# Reviewing nanobody mutations against a thioredoxin family protein

A helical glutamate stood out at this site on the target, a thioredoxin family protein from Pseudomonadota: the starting nanobody reached it from CDR1, CDR3 and the framework at once. All structures and outcomes here were computed by comparing predicted interfaces, and none was measured.

Target sequence: MNVRIIATHDCSHYRNLERELKDLAVVYEVLFVEDHPEIVERYSIRHSPSLVVDDEVVFRRQPTEDELRALFKRS

Starting nanobody: QVQLVESGGGVVQPGRSLRLSCAASGFSSRRSSMGWYRQAPGKQRELVASISRSGSDTNYADSVKGRFTISRDNSKNTMYLQMNSLKPEDTAVYYCAKIFDFGDEEFFYYWGQGTQVTVSS

The predicted pose of the binder on its target:
């Protein structure tokens, strides 16, 4: 499972998303808009942060904690 | 109104140096991150180097590390790219860009018109 946060460097919210993913023990990486214009174009990213899982944009905004738990919950 | 004007491009032999400048002008003094990007014919635009709004954090494409240096002078609203040891594969149109993050999450690239850099024997 490949989890990526797409964010601008100036965004204050992606650090909260990092903390929430760490709390859920999700392995992730951060890709910055400044460094990856090709990714922004490929996924039509207009908002920071956005969350991409396995080549699918699952959130185009800061998700809630409950939304993250539902997405990454083990059953 | 923000305007980005690149300068310093040209035709040079391999191993030579060029210095690109990107002068930003407009009504706002708002700082933002900036970058240099390049596009060769038939290829996607790619990162060359990026720099934070303060100038304290930089990033480089692997292909230019050790040869290119990005810098900015916020008092002059200008970004620079020092390109040393130029190679034919550095031939491209070089664009500067500012990335604006307007409050809650939407961002926008503002691109310059580009300057041609050609490295040939």

Numbering runs sequentially along each chain, without an antibody scheme. The glutamate, target E34, met binder S33, Y37 and I99, while target D35 met binder L47, S50 and N59. In CDR3, F107 and Y109 covered a patch around target V33 and V40. Each round began from the best design so far, and mutations were carried forward only where stated.

## Round 1: D57Y and E105G

Binder D57 in CDR2 had no steady contact, and E105 in CDR3 shared a backbone hydrogen bond with target S48. If both mutations were made, binding was predicted to be better, and both were kept.

Y57 grazed target H9, and G105 retained the S48 bond. Binder R53 traded its salt bridge with target D10 for a backbone hydrogen bond, and binder D104 gained one to target H47. Glycine may have let the loop settle, though this round could not apportion credit.

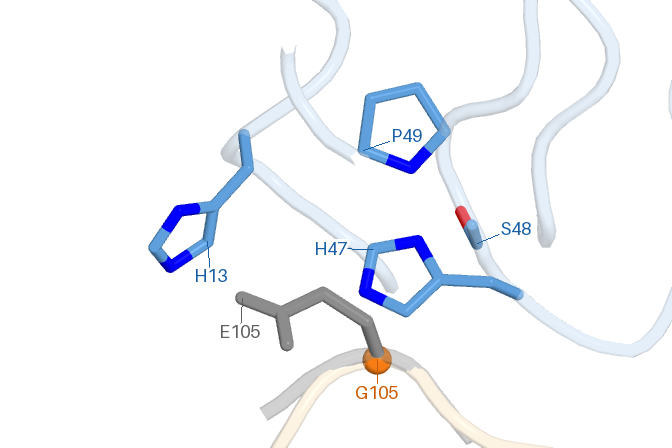
E105G beside target H13, H47, S48 and P49, with the old side chain gray, the new one orange and target residues blue. Dashes in these pictures mark polar contacts in a single prediction; the description keeps to bonds found in a majority of the models.

## Round 2: S50K and F107N

Binder S50 in CDR2 touched target E34 and hydrogen-bonded to D35. F107 lay against target T8, V33, V40 and I45 through S48, pairing backbones with R46. Following these mutations, predicted binding was greatly reduced.

No reliable pose emerged. Lysine may have crowded a tight space, or asparagine may have been too polar to replace the ring.

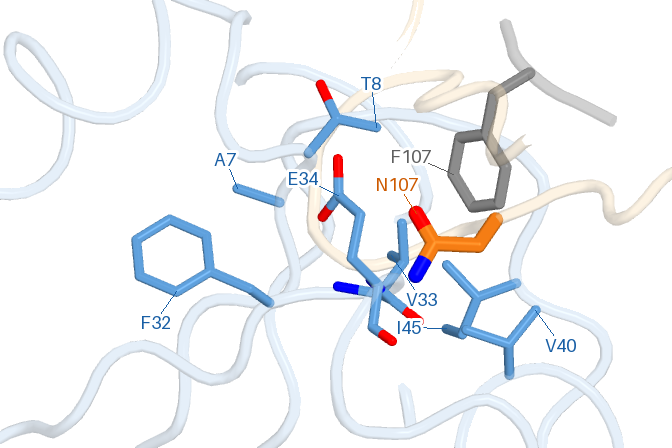
F107N laid onto the earlier design's pose, near target T8, V33, V40 and I45.

## Round 3: F107E

Binder F107, with its broad contact around target V33 and I45, was changed alone. Put simply, F107E made the modelled binder stick far less tightly.

The nanobody could not be placed with confidence. Burying a charge on a partly nonpolar patch, near acidic target E34, was probably costly.

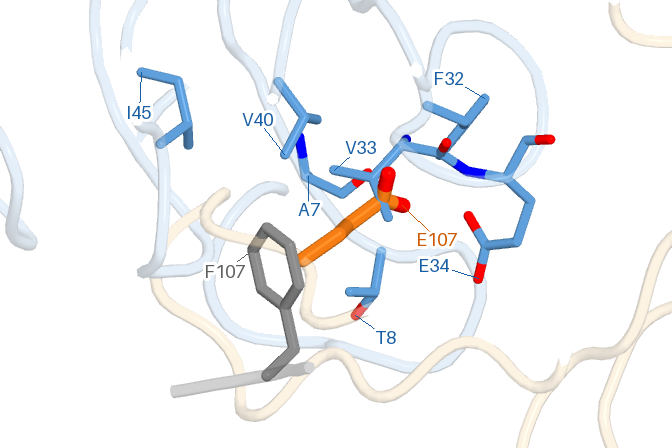
F107E laid onto the earlier design's pose, near target V33, E34, V40 and I45.

## Round 4: S52D and Y109R

Binder S52 in CDR2 brushed target H9 and D10. Y109 covered target V33, P37 and V40 and hydrogen-bonded to the V33 backbone. With both mutations made, binding was expected to be far poorer.

The pose became uncertain. Repulsion between binder D52 and target D10 was plausible, as was the loss of aromatic packing at 109.

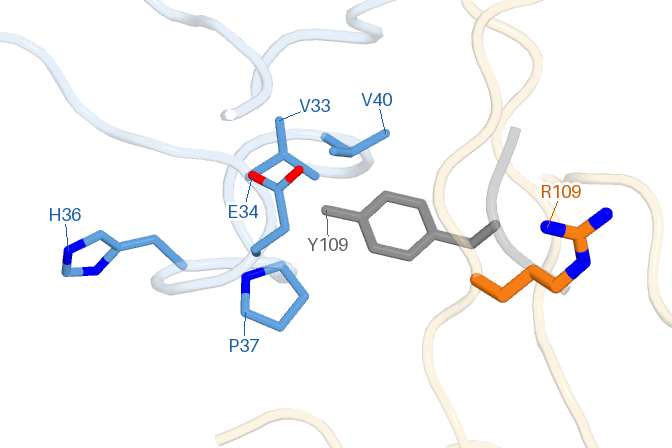
Y109R beside target V33, P37 and V40.

## Round 5: D101E

Binder D101 in CDR3 only just reached target T8. Following D101E, predicted binding was enhanced, and the mutation was carried forward.

E101 rested against T8 and hydrogen-bonded to it, and binder R53 regained its salt bridge with target D10. The extra methylene probably gave the carboxylate the reach it needed.

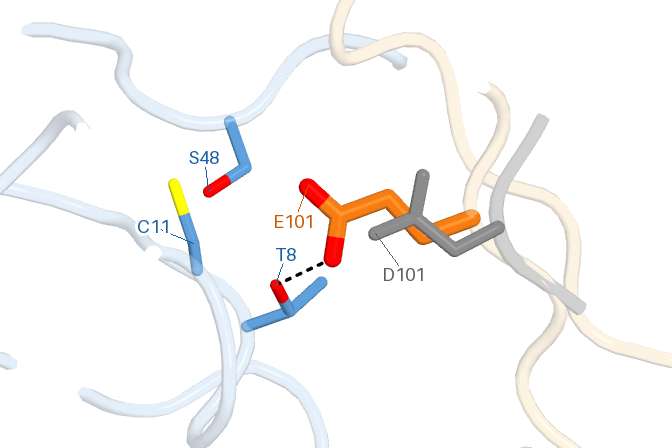
D101E beside target T8, C11 and S48.

## Round 6: D104H

Binder D104 in CDR3 made a backbone hydrogen bond to target H47. In short, D104H left the modelled binder sticking about as before.

Histidine made the same bond, suggesting that the side chain mattered little in this exchange.

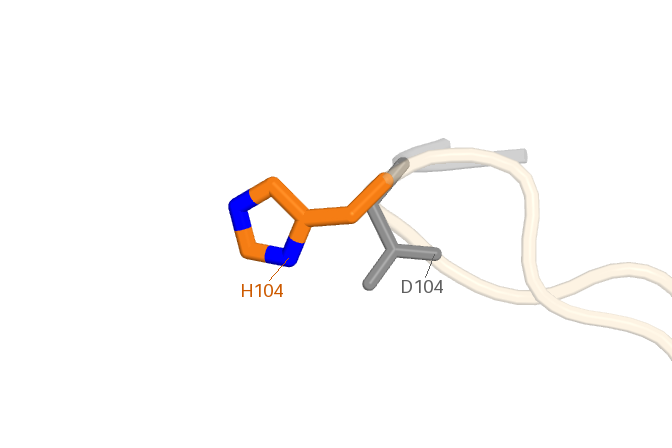
D104H, with no target residue close enough to draw.

## Round 7: G105D

Binder G105 paired its backbone with target S48. If aspartate took its place, binding was predicted to be poorer.

That bond survived, and binder Y57 and E106 gained contacts with target D35 and H47, respectively. However, the D104 bond to target H47 and the R53 salt bridge disappeared, and binder E101 approached the like charge of target E34. A side chain here seemed to shift the loop unfavorably.

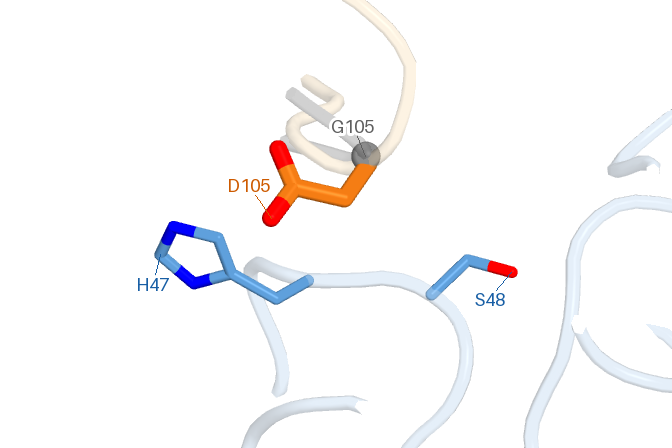
G105D beside target H47 and S48.

## Round 8: R53S and E106R

Binder R53 in CDR2 formed a salt bridge with target D10, while E106 in CDR3 skimmed target R46 and H47. Following both mutations, predicted binding was essentially unaltered.

S53 hydrogen-bonded to D10 through backbone and side chain, perhaps compensating for the bridge. R106 stayed as peripheral as the glutamate had been.

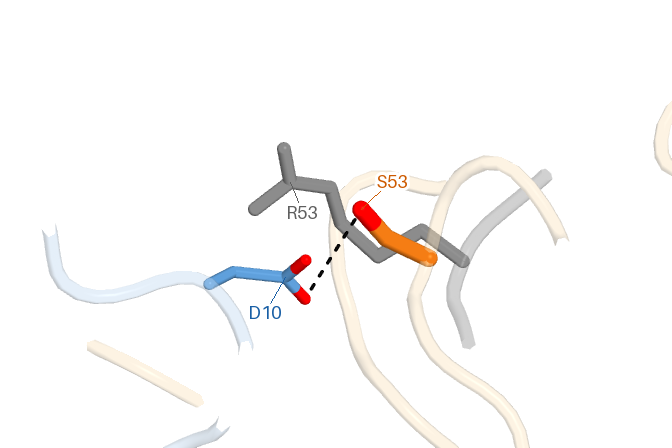
R53S beside target D10.

## Round 9: S33R and D104S

Binder S33 in CDR1 touched and hydrogen-bonded to target E34, and D104 held its backbone bond to target H47. Put simply, the pair made the modelled binder hold much less tightly.

No dependable pose was found. Since position 104 had tolerated histidine, S33R was the likelier cause: arginine may have been too bulky despite its complementary charge.

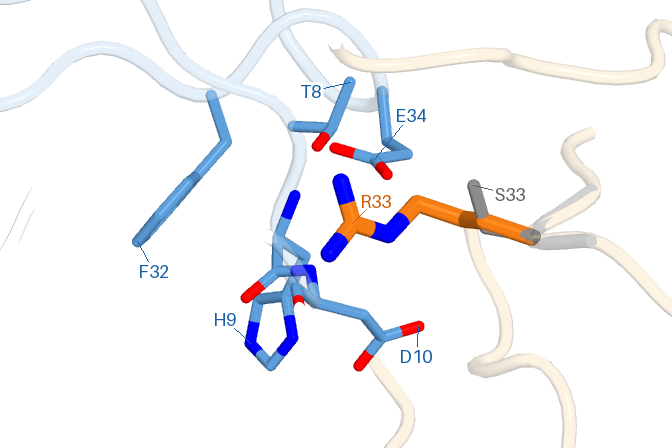
S33R laid onto the earlier design's pose, near target H9, D10, F32 and E34.

## Round 10: F107I

Binder F107 spanned the patch from target T8 to V40 and I45. With isoleucine there, binding was expected to be poorer.

I107 kept the backbone bond to target R46 but lay against only V33 and R46, and the binder's R53 salt bridge was lost. A side chain branching so near the backbone may have fitted badly.

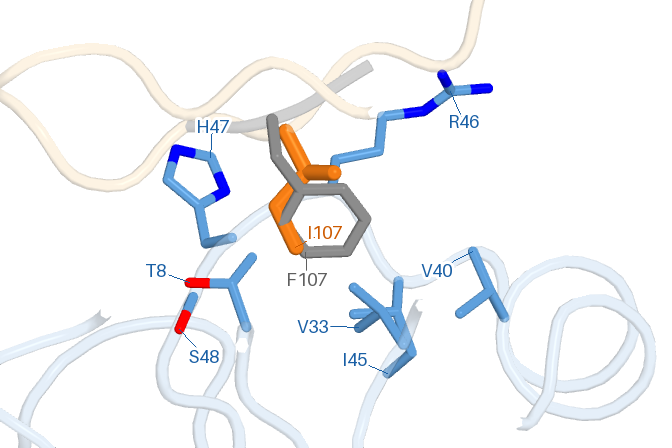
F107I beside target T8, V33, V40 and I45 through S48.

## Round 11: R53S and F107R

Binder R53 paired with target D10, and F107 sat between target V33 and the loop carrying R46. Following these mutations, computed binding was sharply reduced.

The complex had no trustworthy arrangement. R53S had been tolerated in round 8, so suspicion fell on placing a charge at 107, this time a positive one.

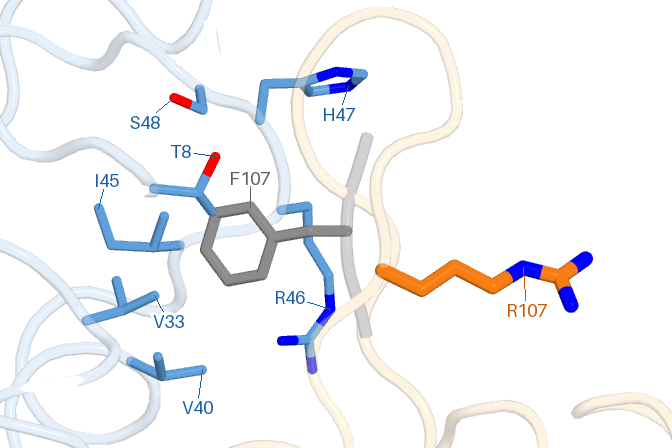
F107R beside target T8, V33, V40 and I45 through S48.

## Round 12: G105E

Binder G105, backbone-bonded to target S48, was returned to its starting identity. If glutamate was restored, binding was predicted to be poorer.

Much as with aspartate, the S48 bond held and binder Y57 and E106 gained contacts, but D104 lost target H47 and E101 neared target E34. This reversal showed that glycine contributed on its own, whether through flexibility or the absence of negative charge.

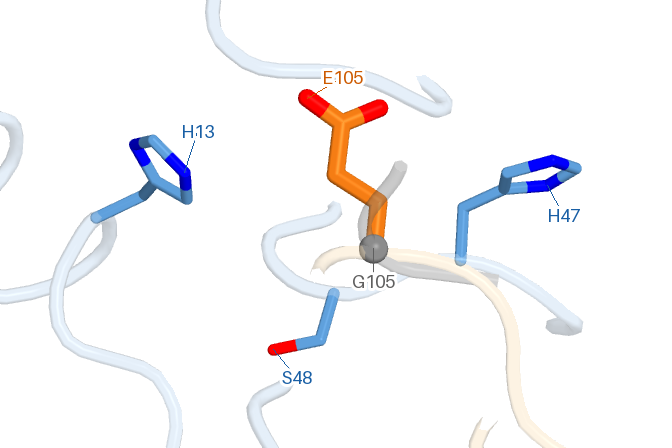
G105E beside target H13, H47 and S48.

## Round 13: G105F and Y109F

Binder G105 bonded to the target's S48 backbone, and Y109 to its V33 backbone. Following both mutations, predicted binding fell steeply.

F105 kept its bond. F109 still covered target V33, P37 and V40 but had no hydroxyl to donate. Binder E101 and D104 lost their bonds to target T8 and H47. Loop distortion, the missing hydroxyl or both could have been responsible.

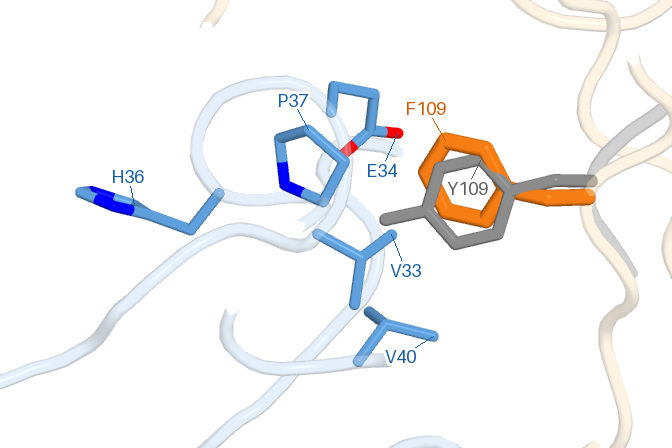
Y109F beside target V33, P37 and V40.

## Round 14: R53S

Binder R53, the salt-bridge partner of target D10, was now changed alone. In plain terms, the modelled binder stuck about as tightly as before.

Serine again made backbone and side-chain hydrogen bonds to D10, which apparently accepted a neutral polar partner as readily as a charged one.

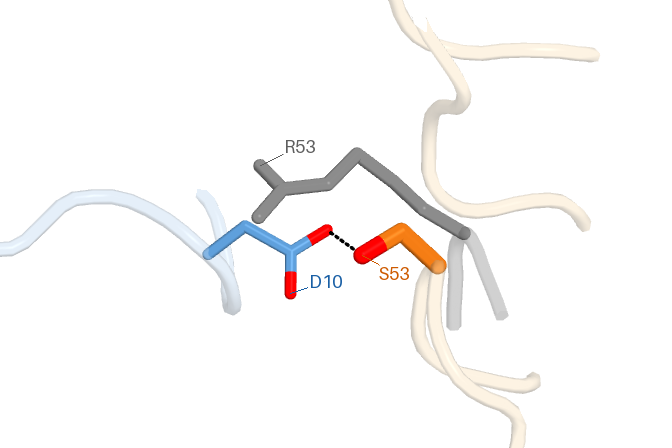
R53S beside target D10.

## Round 15: I99M

Binder I99 in CDR3 rested on target V33 and E34. If methionine replaced it, binding was expected to be poorer.

M99 additionally reached target T8, but binder S33 lost target E34, and Y109 lost target P37. Binder E101 also drew near the target's acidic D10 and E34. The longer side chain probably gained its contact by displacing its neighbors.

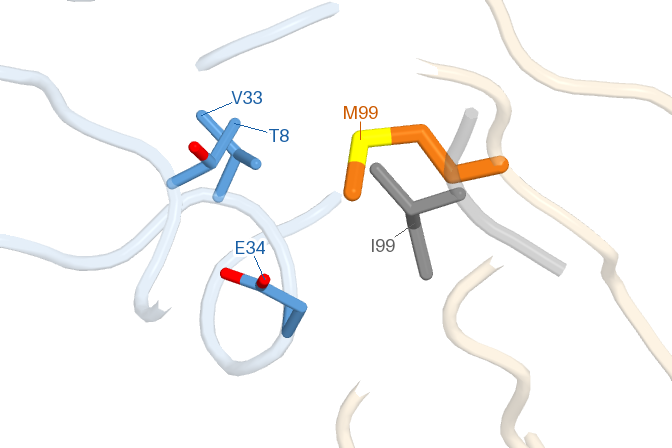
I99M beside target T8, V33 and E34.

## Round 16: Y57D and F107L

Binder Y57 leaned on target H9, and F107 covered its patch around target V33 and R46. Following the two mutations, predicted binding was greatly reduced.

There was no reliable pose to interpret. Aspartate might have been repelled by the acidic site, or leucine might have fitted poorly; this pair alone could not say.

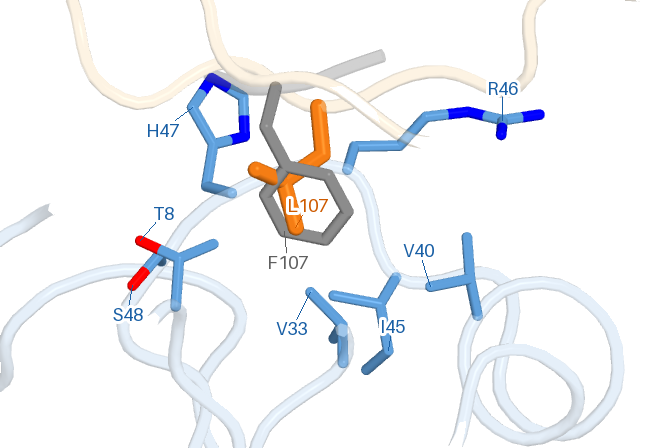
F107L beside target T8, V33, V40 and I45 through S48.

## Round 17: F107L

Binder F107, touching target T8, V33, V40 and I45 through S48, became leucine with Y57 retained. Put simply, F107L made the modelled binder stick far more tightly, and it was kept.

L107 retained T8, R46, H47, S48 and the backbone bond. Binder S54 gained hydrogen bonds to target D10, and Y57 gained one to target D35, although R53 lost its salt bridge and Y109 left target V33. Leucine, smaller than phenylalanine and branching farther out than isoleucine, may have let CDR2 seat better. The comparison also implicated Y57D in round 16.

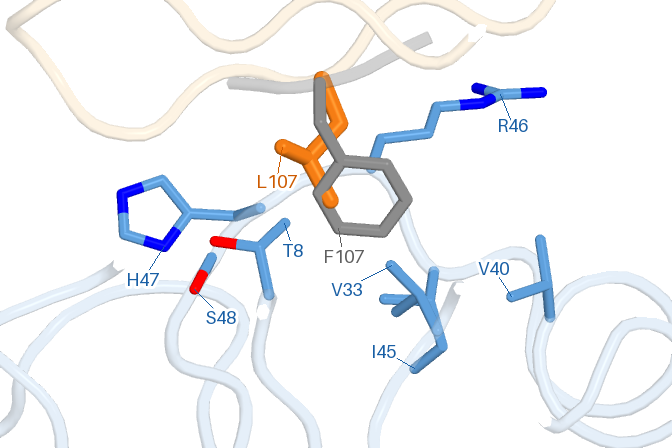
F107L beside target T8, V33, V40 and I45 through S48.

## Round 18: E101T and L107Y

Binder E101 touched and hydrogen-bonded to target T8, while L107 lay against T8 and R46 through S48. With both mutations made, binding was predicted to be far poorer.

T101 kept only the hydrogen bond. Y107 reached target V33, V40 and I45, bonding to the I45 backbone, but left S48. Binder S33 and Y109 gained contacts, while R53 and S54 lost their bonds to target D10. The ring may have undone the seating leucine allowed, though E101T could have contributed.

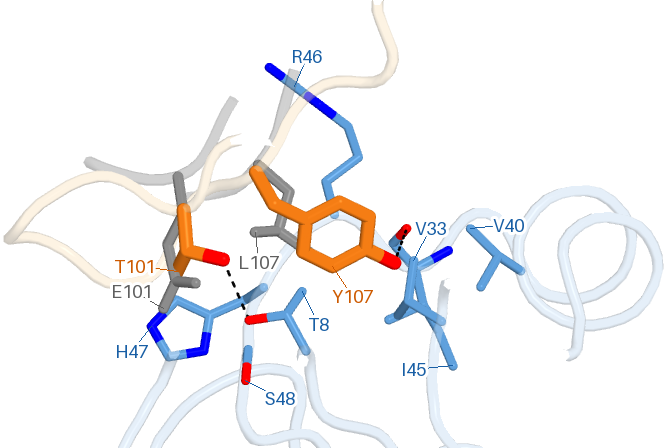
L107Y and E101T beside target T8, V33, V40 and I45 through S48.

## Round 19: S52R and E106A

Binder S52 sat against target H9, and E106 lightly touched target R46 and H47. Following these mutations, computed binding was much reduced.

The pose could not be resolved confidently. Given how little E106 touched, crowding by arginine at 52 seemed likelier, but neither mutation was tested alone.

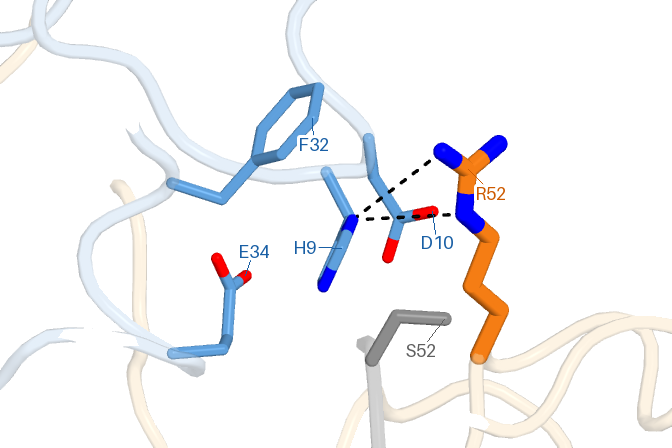
S52R beside target H9, D10, F32 and E34.

## D57Y, D101E, E105G and F107L together

The best design overall came from round 17. It carried these four mutations, had a confidently modelled interface and was predicted to bind far better than the start.

Final nanobody: QVQLVESGGGVVQPGRSLRLSCAASGFSSRRSSMGWYRQAPGKQRELVASISRSGSYTNYADSVKGRFTISRDNSKNTMYLQMNSLKPEDTAVYYCAKIFEFGDGELFYYWGQGTQVTVSS

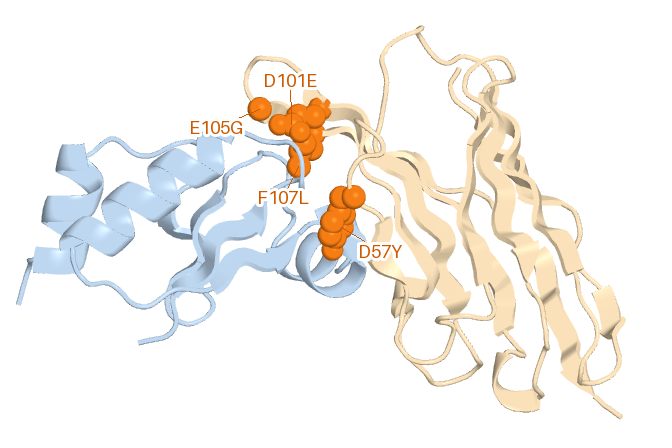
The whole final complex, with the target pale blue, the binder pale orange and side chains that differ from the start as orange spheres.

## What the target wants from a binder

The predictions favored neutral hydrogen-bonding partners for the target's acids: binder S33 for E34, S50, Y57 and N59 for D35, and S54 for D10. A salt bridge from binder 53 was dispensable. Every variant with lysine or arginine at binder 33, 50 or 52 fared badly, although each carried a second mutation.

In CDR3, they favored leucine at 107 against target T8 and R46 through S48, isoleucine over methionine at 99, glutamate at 101 to reach target T8, and glycine at 105. Binder Y109 finished against target V40 and I45, bonding to the I45 backbone, while framework Y37 and W111 covered target P37. Binder 104 and 106 appeared more tolerant.

The predictions argued against charge or isoleucine at 107, acids at 105 and aspartate at 57, and less directly against tyrosine at 107 or replacing Y109. Above all, they favored side chains that left neighboring loops well seated, even when a larger residue touched more of the target.